The target is shikimate kinase from Lentisphaerota.

Target sequence: MSIQNIVLIGMPGSGKSVLGKLLSSRLGKVFVDTDALVEAAAGLSIAAIFAEHGEAEFRRLESLQVQHCSERQGLVIATGGGIVLDPGNVTLLKKHGRLYYLQRELNLLARQGRPLSCSAAALMELFERRAPLYLKAADCLVDNNADIETALQQIMDDYRENTADQWPQS

Starting minibinder sequence: MNEWLEKAIEDMLKILKKDFSPAEKKYTFETLLEKIYDKDIEDNPYADELKEAIAKFLANGGKVSPEFIKALQELLEKVRSQ

A model of the two together, with the target as the first chain:
């Protein structure tokens, strides 16, 4: 079993969990989702964490789960869209992992034709703030605008080419 | 199955009753909107309604209104009635 983690970053809705599950199945790795890990650790949904304890507690728990994942190997890690807001998370995840930015056309302008919906506008604003952080964090950019098999194969090819030469040489 | 969505709406209604500032509620609901986008993998029309309601709330600076509360309550009833 390869020791390097595959870490998926990107906007909400970019396909991190779906692609991550497929990758883990194909590569014989263990799939984890940082949001699911936070919920398991708290015994509460993320919305309930906010209702009972506030967002600062969610972010603290999120960073704790990132730390735990960073100490393990052989994982496919789907991360929450805001994981990159804390540079410490990125540093930890790179310790035993390679970061793949799943790029998916937000389609706030292209697919919807007009930014008529408030949700499209909110997603666009979020993308403008987050995209530089994803680009800076990424080891590899992945185009997830075609079928999912194309993105899956792109990650598998990059992973196979870079695992021995990139890890554990640092 | 909409159990996750039902619970999310219920918890959002609880958050709106909390003595958080509009800015704190705005930041919280922006993060919750992200989680809905991540969990809505089947093009759920009730999740779409929720996304729009939250986005309107965010555009209005996170100020709680009777209209927003009513929208969430009505959506919750729709989700429960499936």
């Amino acid at each position: 079993m390869s020791i390097q983690n595959i870490v998926l970053i990107g906007m909400p809705g970019s396909g991190k969990s779906v692609l991550g599950k497929l990758l883990s199945s194909r590569l014989g790795k263990v799939f984890v989702d940082t949001d699911a890990l936070v919920e398991a650790a708290a015994g509460l949904s993320i919305a309930a964490i906010f209702a009972e304890h506030g967002e600062a507690e969610f972010r603290r728990l999120e960073s704790l789960q990132v730390q735990h994942c960073s100490e393990r190997q052989g994982l496919v890690i789907a991360t929450g869209g805001g994981i990159v807001l804390d540079p410490g998370n990125v540093t930890l995840l790179k310790k035993h992992g390679r970061l793949y930015y799943l790029q998916r056309e937000l389609n706030l302008l292209a697919r919807q034709g007009r930014p008529l919906s408030c949700s499209a506008a909110a997603l666009m604003e979020l993308f403008e703030r987050r995209a530089p952080l994803y680009l800076k964090a990424a080891d590899c950019l992945v185009d997830n605008n075609a079928d999912i098999e194309t993105a899956l194969q792109q990650i598998m090819d990059d992973y196979r080419e870079n695992t021995a030469d990139q890890w554990p040489q640092s | 199955m909409n159990e996750w969505l039902e619970k999310a709406i219920e918890d959002m209604l609880k958050i709106l009753k909390k003595d958080f500032s509009p800015a704190e509620k705005k930041y919280t609901f922006e993060t919750l909107l992200e989680k809905i986008y991540d969990k809505d993998i089947e093009d759920n029309p009730y999740a779409d309604e929720l996304k729009e309601a939250i986005a309107k709330f965010l555009a209005n600076g996170g100020k709680v209104s009777p209209e927003f509360i009513k929208a969430l309550q009505e959506l919750l009833e729709k989700v429960r009635s499936q």

All structures and outcomes described here are computed predictions, plausible but untested by experiment.

## Round 1: positions 35, 51 and 52

The binder receives glutamate in place of Lys35, valine in place of Lys51 and arginine in place of Glu52. It comes out far behind in the prediction, and the starting design remains the parent sequence.

In the parent, Lys35 forms a salt bridge with target Asp35, Glu52 hydrogen-bonds to the target stretch from Ser117 to Ser119, and Lys51 only grazes target Ser119. The variant cannot be placed reliably on the target, so its contacts are unknown. The charge reversals are the likely culprits, though their effects cannot be separated.

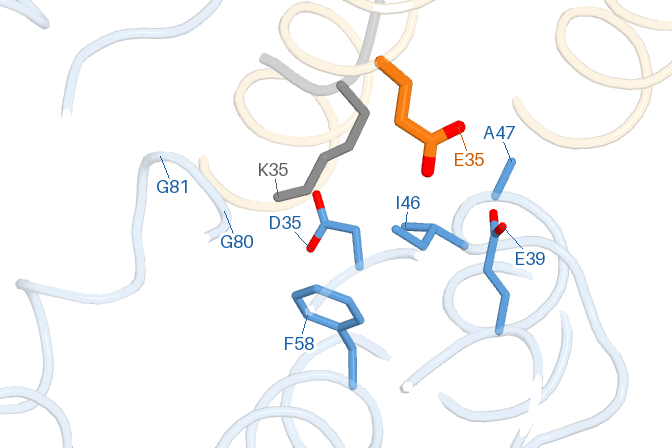
Glutamate in place of Lys35 near target Asp35, Ile46 and Phe58, with the old side chain gray, the new one orange and target residues blue. The close-ups each come from a single predicted structure, whose polar contacts are dashed; the text goes by what most predictions agree on, which may be fewer bonds.

## Round 2: position 52

Isoleucine in place of Glu52 is predicted to impair binding severely and is dropped.

Glutamate, on the binder's third helix, hydrogen-bonds to target Ser117 and Ser119 and to the backbone of Cys118 and Ser119. An isoleucine side chain cannot make such bonds, and it merely brushes target Arg114 and Pro115. Binder Asp11, Glu34 and Tyr37 also lose contacts, which suggests that this polar anchor helps seat the whole binder.

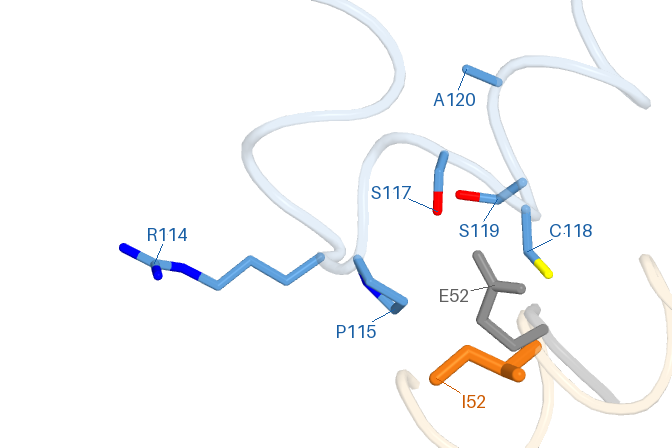
Isoleucine in place of Glu52, with target Arg114, Pro115 and Ser117 to Ser119.

## Round 3: position 37

With methionine in place of Tyr37, predicted binding is about the same, and the parent sequence stands.

Both side chains rest against target Pro12 and Leu123, but only tyrosine hydrogen-bonds to the backbone of target Ser119. Covering the nonpolar patch appears to matter more than making that bond.

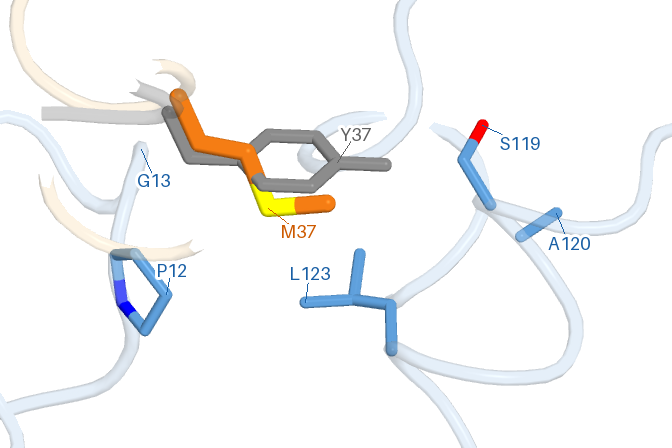
Methionine in place of Tyr37, beside target Pro12, Ser119 and Leu123.

## Round 4: position 34

Aspartate in place of Glu34 gives a much poorer predicted binder, so glutamate stays.

Glu34 lies against target Pro12 and Leu126 and forms a salt bridge with Arg130. Aspartate keeps the charge but is one methylene shorter, and no dependable bound arrangement emerges. Charge alone seems insufficient without the length to deliver it.

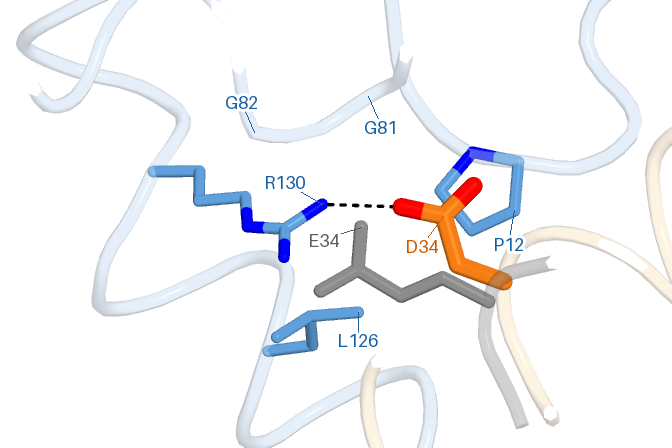
Aspartate in place of Glu34, with target Pro12, Leu126 and Arg130.

## Round 5: position 33

With phenylalanine in place of Leu33, the modelled interaction gets stronger. This variant becomes the parent sequence.

Leucine, on the second helix, hardly reaches target Ala122. The larger ring settles against Ser119, Ala122 and Leu123 on a target helix, probably filling space that leucine leaves open and burying more nonpolar surface.

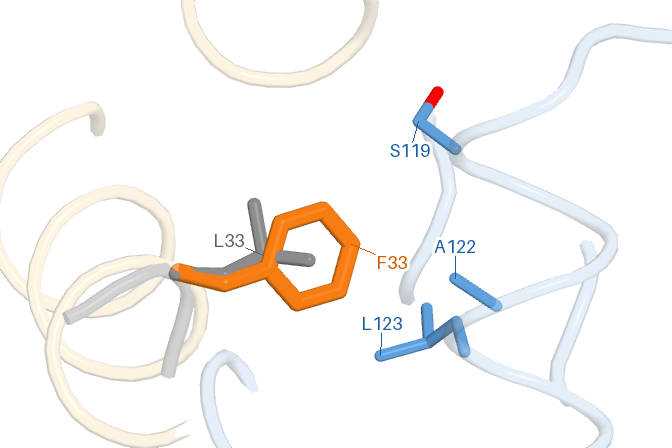
Phenylalanine in place of Leu33, beside target Ser119, Ala122 and Leu123.

## Round 6: position 30

The predicted effect of aspartate in place of Glu30 is strongly negative, and the parent sequence is kept.

Glutamate pairs with target Arg129 while leaning on target Leu126. Aspartate preserves the salt bridge but loses the leucine contact. That packing may therefore be an important part of what glutamate provides: a charged side chain also has a nonpolar stem.

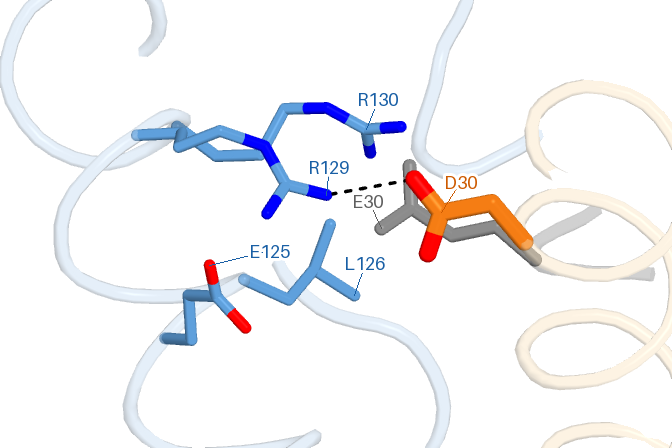
Aspartate in place of Glu30, near target Leu126 and Arg129.

## Round 7: positions 15, 52 and 56

This round combines valine in place of Ile15, isoleucine in place of Glu52 and arginine in place of Lys56. The modelled interaction gets much weaker, and none is retained.

In the parent, Ile15 contacts target Phe50 and Ala51, and Lys56 contacts target Cys118. The variant has no trustworthy placement for comparison. Losing the hydrogen bonds of Glu52 could account for the result, as in round 2, so little can be learned about the other replacements.

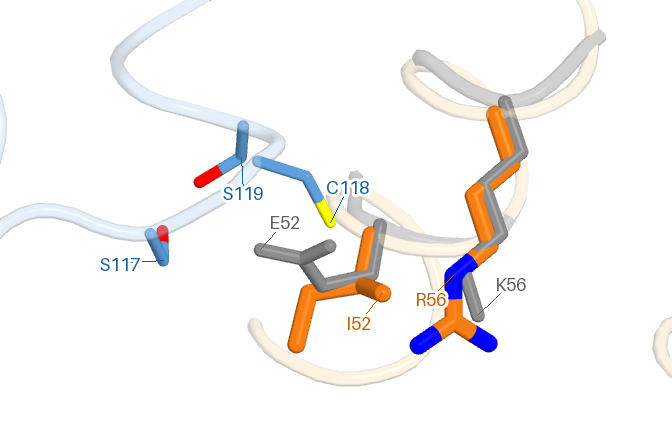
Isoleucine in place of Glu52 and arginine in place of Lys56, with target Ser117, Cys118 and Ser119.

## Round 8: positions 8, 35 and 55

Serine in place of Ala8, glutamate in place of Lys35 and serine in place of Ala55 together come out far behind in the prediction and are discarded.

Position 8 skims target Ala47 either way. Ser55 keeps alanine's packing against target Cys118 and Ser119 and adds hydrogen bonds to their backbone. Glu35 still touches target Ile46, but it forfeits the salt bridge to target Asp35 and sits near target Glu39. Putting negative charge into this acidic region is the most plausible cause, although it is not tested alone.

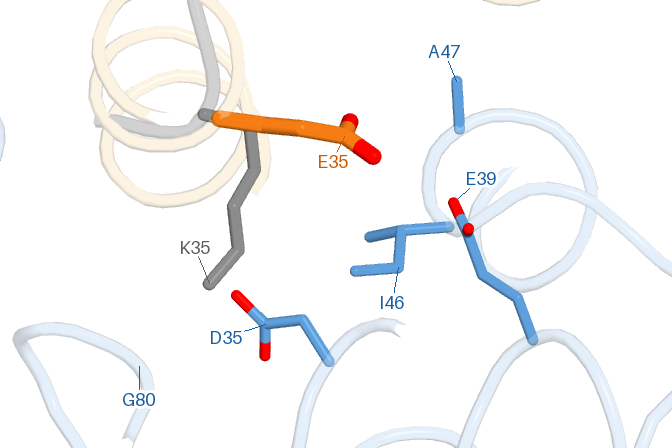
Glutamate in place of Lys35, among target Asp35, Glu39 and Ile46.

## Round 9: position 56

Isoleucine in place of Lys56 leaves predicted binding essentially unchanged, and lysine stays.

Either residue lies against target Cys118, so the positive charge appears dispensable. Binder Glu52 loses its hydrogen bond to target Ser117 without evident cost, suggesting that this particular bond is not essential.

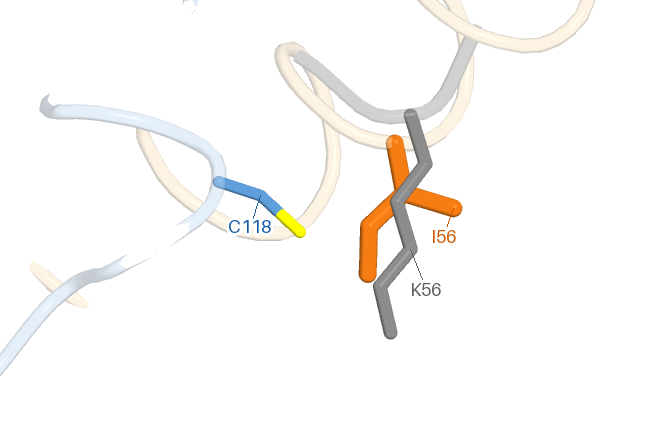
Isoleucine in place of Lys56, next to target Cys118.

## Round 10: position 30

Valine in place of Glu30 is predicted to impair binding greatly and is not carried forward.

The short, branched side chain loses the salt bridge to target Arg129 and makes only glancing contact with Leu126 and Arg130. As with aspartate, the problem may be reach: nonpolar character is of little use if the side chain falls short of the surface.

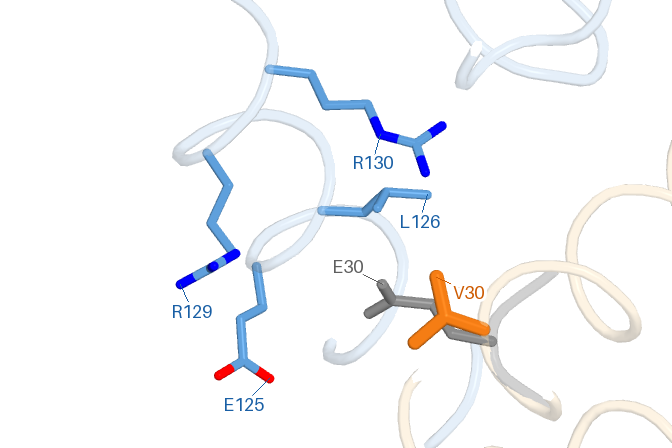
Valine in place of Glu30, with target Leu126, Arg129 and Arg130.

## Round 11: positions 33, 42 and 48

The variant with tryptophan in place of Phe33, aspartate in place of Glu42 and glutamine in place of Asp48 is a poorer predicted binder. The parent sequence continues.

Tryptophan keeps contact with target Ala122 and Leu123 but loses Ser119. Elsewhere, binder Glu52 loses its hold on target Ser117, and binder Asp38 its packing against target Pro12. Positions 42 and 48 have little or no target contact before or after. The bulkier ring may disturb the fit, but the accompanying replacements could also contribute.

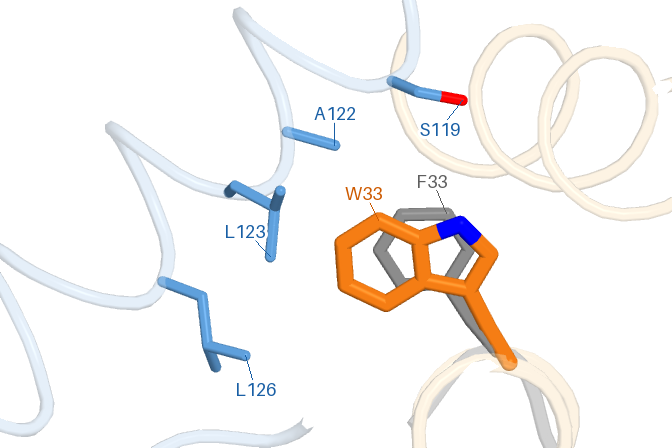
Tryptophan in place of Phe33, beside target Ser119, Ala122 and Leu123.

## Round 12: positions 11, 36 and 70

Asparagine in place of Asp11, valine in place of Ile36 and glutamate in place of Lys70 are together predicted to improve binding. All three enter the parent sequence.

Asp11, on the first helix, touches target Ala47 and Ala48 and hydrogen-bonds to the Ala48 backbone. Asparagine gives up that bond and extends its packing to target Ala51. Positions 36 and 70 make no lasting target contact in either form. A neutral amide may suit this alanine-rich surface, but the contacts do not establish which replacement helps.

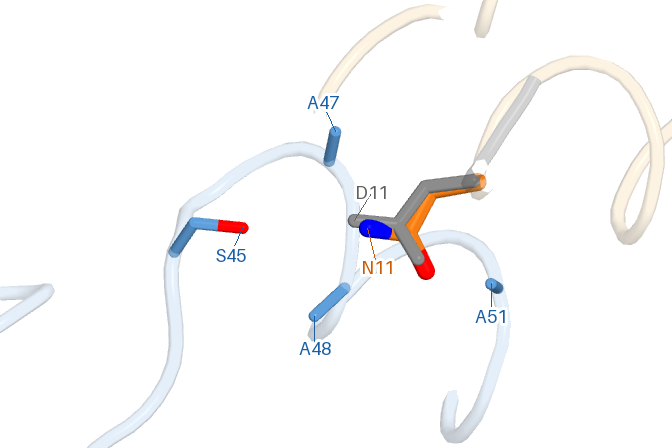
Asparagine in place of Asp11, near target Ala47, Ala48 and Ala51.

## Round 13: position 34

With arginine in place of Glu34, the modelled interaction gets far weaker, and glutamate is retained.

The variant finds no reliable position on the target. A longer, positive side chain would presumably repel target Arg130, glutamate's salt-bridge partner, and could crowd Pro12 and Leu126. Together with round 4, this suggests that both charge and size are constrained here.

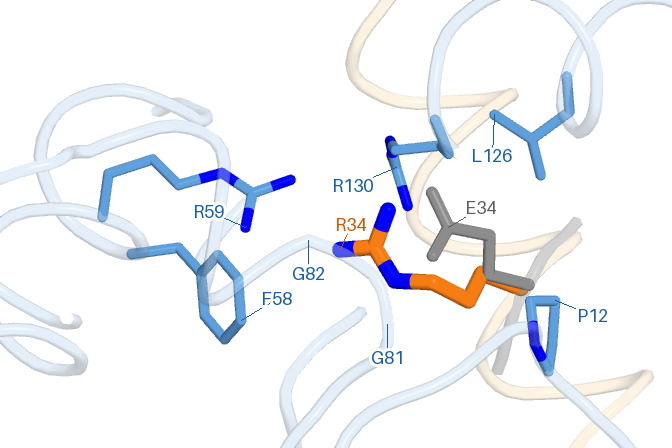
Arginine in place of Glu34, overlaid on the parent's pose near target Pro12, Leu126 and Arg130.

## Round 14: position 28

Methionine in place of Thr28 comes out ahead in the prediction and joins the parent sequence.

Threonine touches target Phe50, and its backbone hydrogen-bonds to target Glu55. With methionine that bond is absent, but the side chain spreads across Phe50, Gly54 and Glu55. Binder Phe20 also gains contact with target Gly54, and binder Tyr27 with target Glu55. The long, flexible side chain probably lets this part of the interface close more snugly.

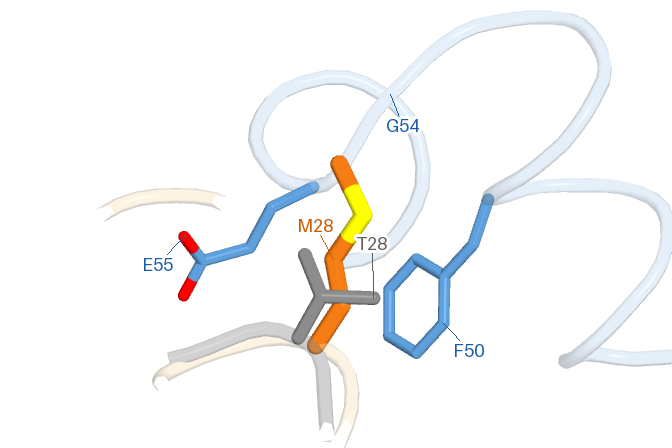
Methionine in place of Thr28, with target Phe50, Gly54 and Glu55.

## Round 15: position 55

The predicted effect of glycine in place of Ala55 is roughly neutral, so alanine remains.

Alanine sits against target Cys118 and Ser119, whereas glycine scarcely meets them. The methyl group apparently adds little, a reminder that a visible contact need not be an important one.

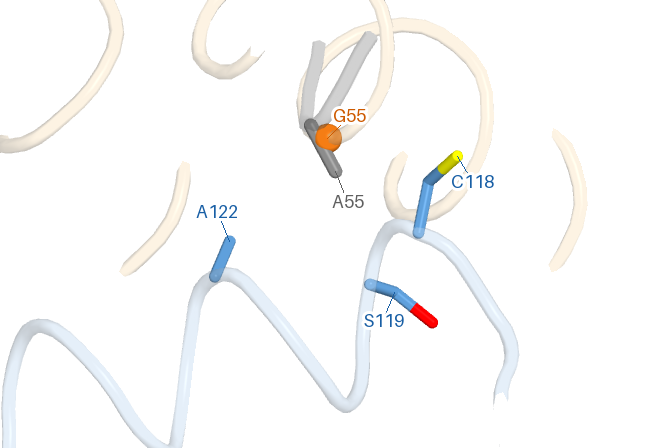
Glycine in place of Ala55, near target Cys118, Ser119 and Ala122.

## Round 16: positions 27, 30 and 42

Alanine in place of Tyr27, tyrosine in place of Glu30 and alanine in place of Glu42 come out about level in the prediction. The parent sequence is unchanged.

Ala27 still contacts target Glu55, and position 42 loses only a faint touch on target Arg111. Tyr30 lacks the salt bridge to target Arg129, but keeps the packing against Leu126 and hydrogen-bonds to Glu125. Since aspartate and valine both give up that packing, this supports a role for reaching Leu126, although the three replacements could offset one another.

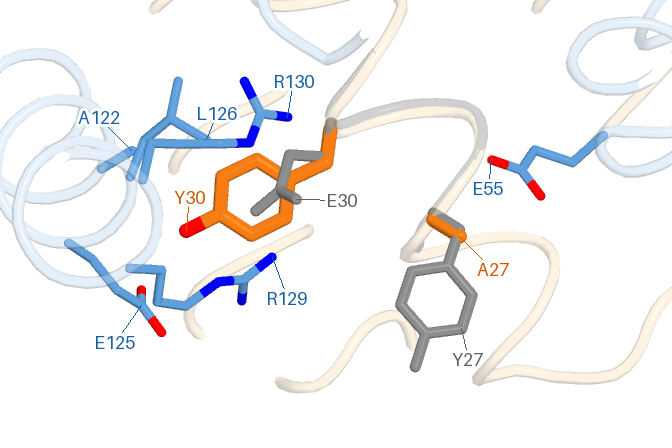
Tyrosine in place of Glu30 and alanine in place of Tyr27, with target Glu55, Glu125, Leu126 and Arg129.

## The resulting design

The best design carries asparagine in place of Asp11, methionine in place of Thr28, phenylalanine in place of Leu33, valine in place of Ile36 and glutamate in place of Lys70. It is a far better predicted binder than the starting design, and its interface is modelled with confidence.

Final sequence: MNEWLEKAIENMLKILKKDFSPAEKKYMFETLFEKVYDKDIEDNPYADELKEAIAKFLANGGKVSPEFIEALQELLEKVRSQ

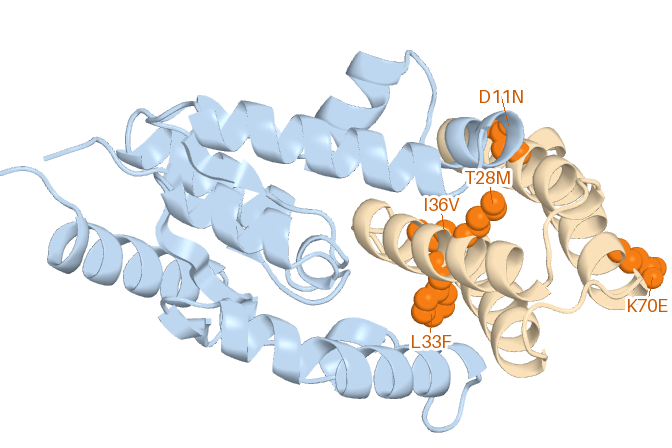
The final complex, with the target pale blue, the binder pale orange and side chains that differ from the start as orange spheres.

The predictions favor a binder whose second helix carries most of the interface, with well-matched polar anchors. These are Glu34 for target Arg130, probably Lys35 for target Asp35, and, on the third helix, Glu52 for target Ser117 to Ser119. Binder position 30 appears to need a side chain long enough to reach target Leu126, such as glutamate or possibly tyrosine.

Around these anchors, the predictions favor fuller nonpolar packing: phenylalanine at 33 against target Ala122 and Leu123, and methionine at 28 against target Phe50. Asparagine at 11 is favored as part of a group of replacements. Binder positions 37, 55 and 56 are more forgiving, accepting methionine, glycine and isoleucine respectively.

The predictions argue against shortening the binder's side chains at 30 or 34, reversing the charge at 34, and putting a nonpolar residue such as isoleucine at 52. With less certainty, they also disfavor charge reversal at 35 or 52 and a ring as large as tryptophan at 33.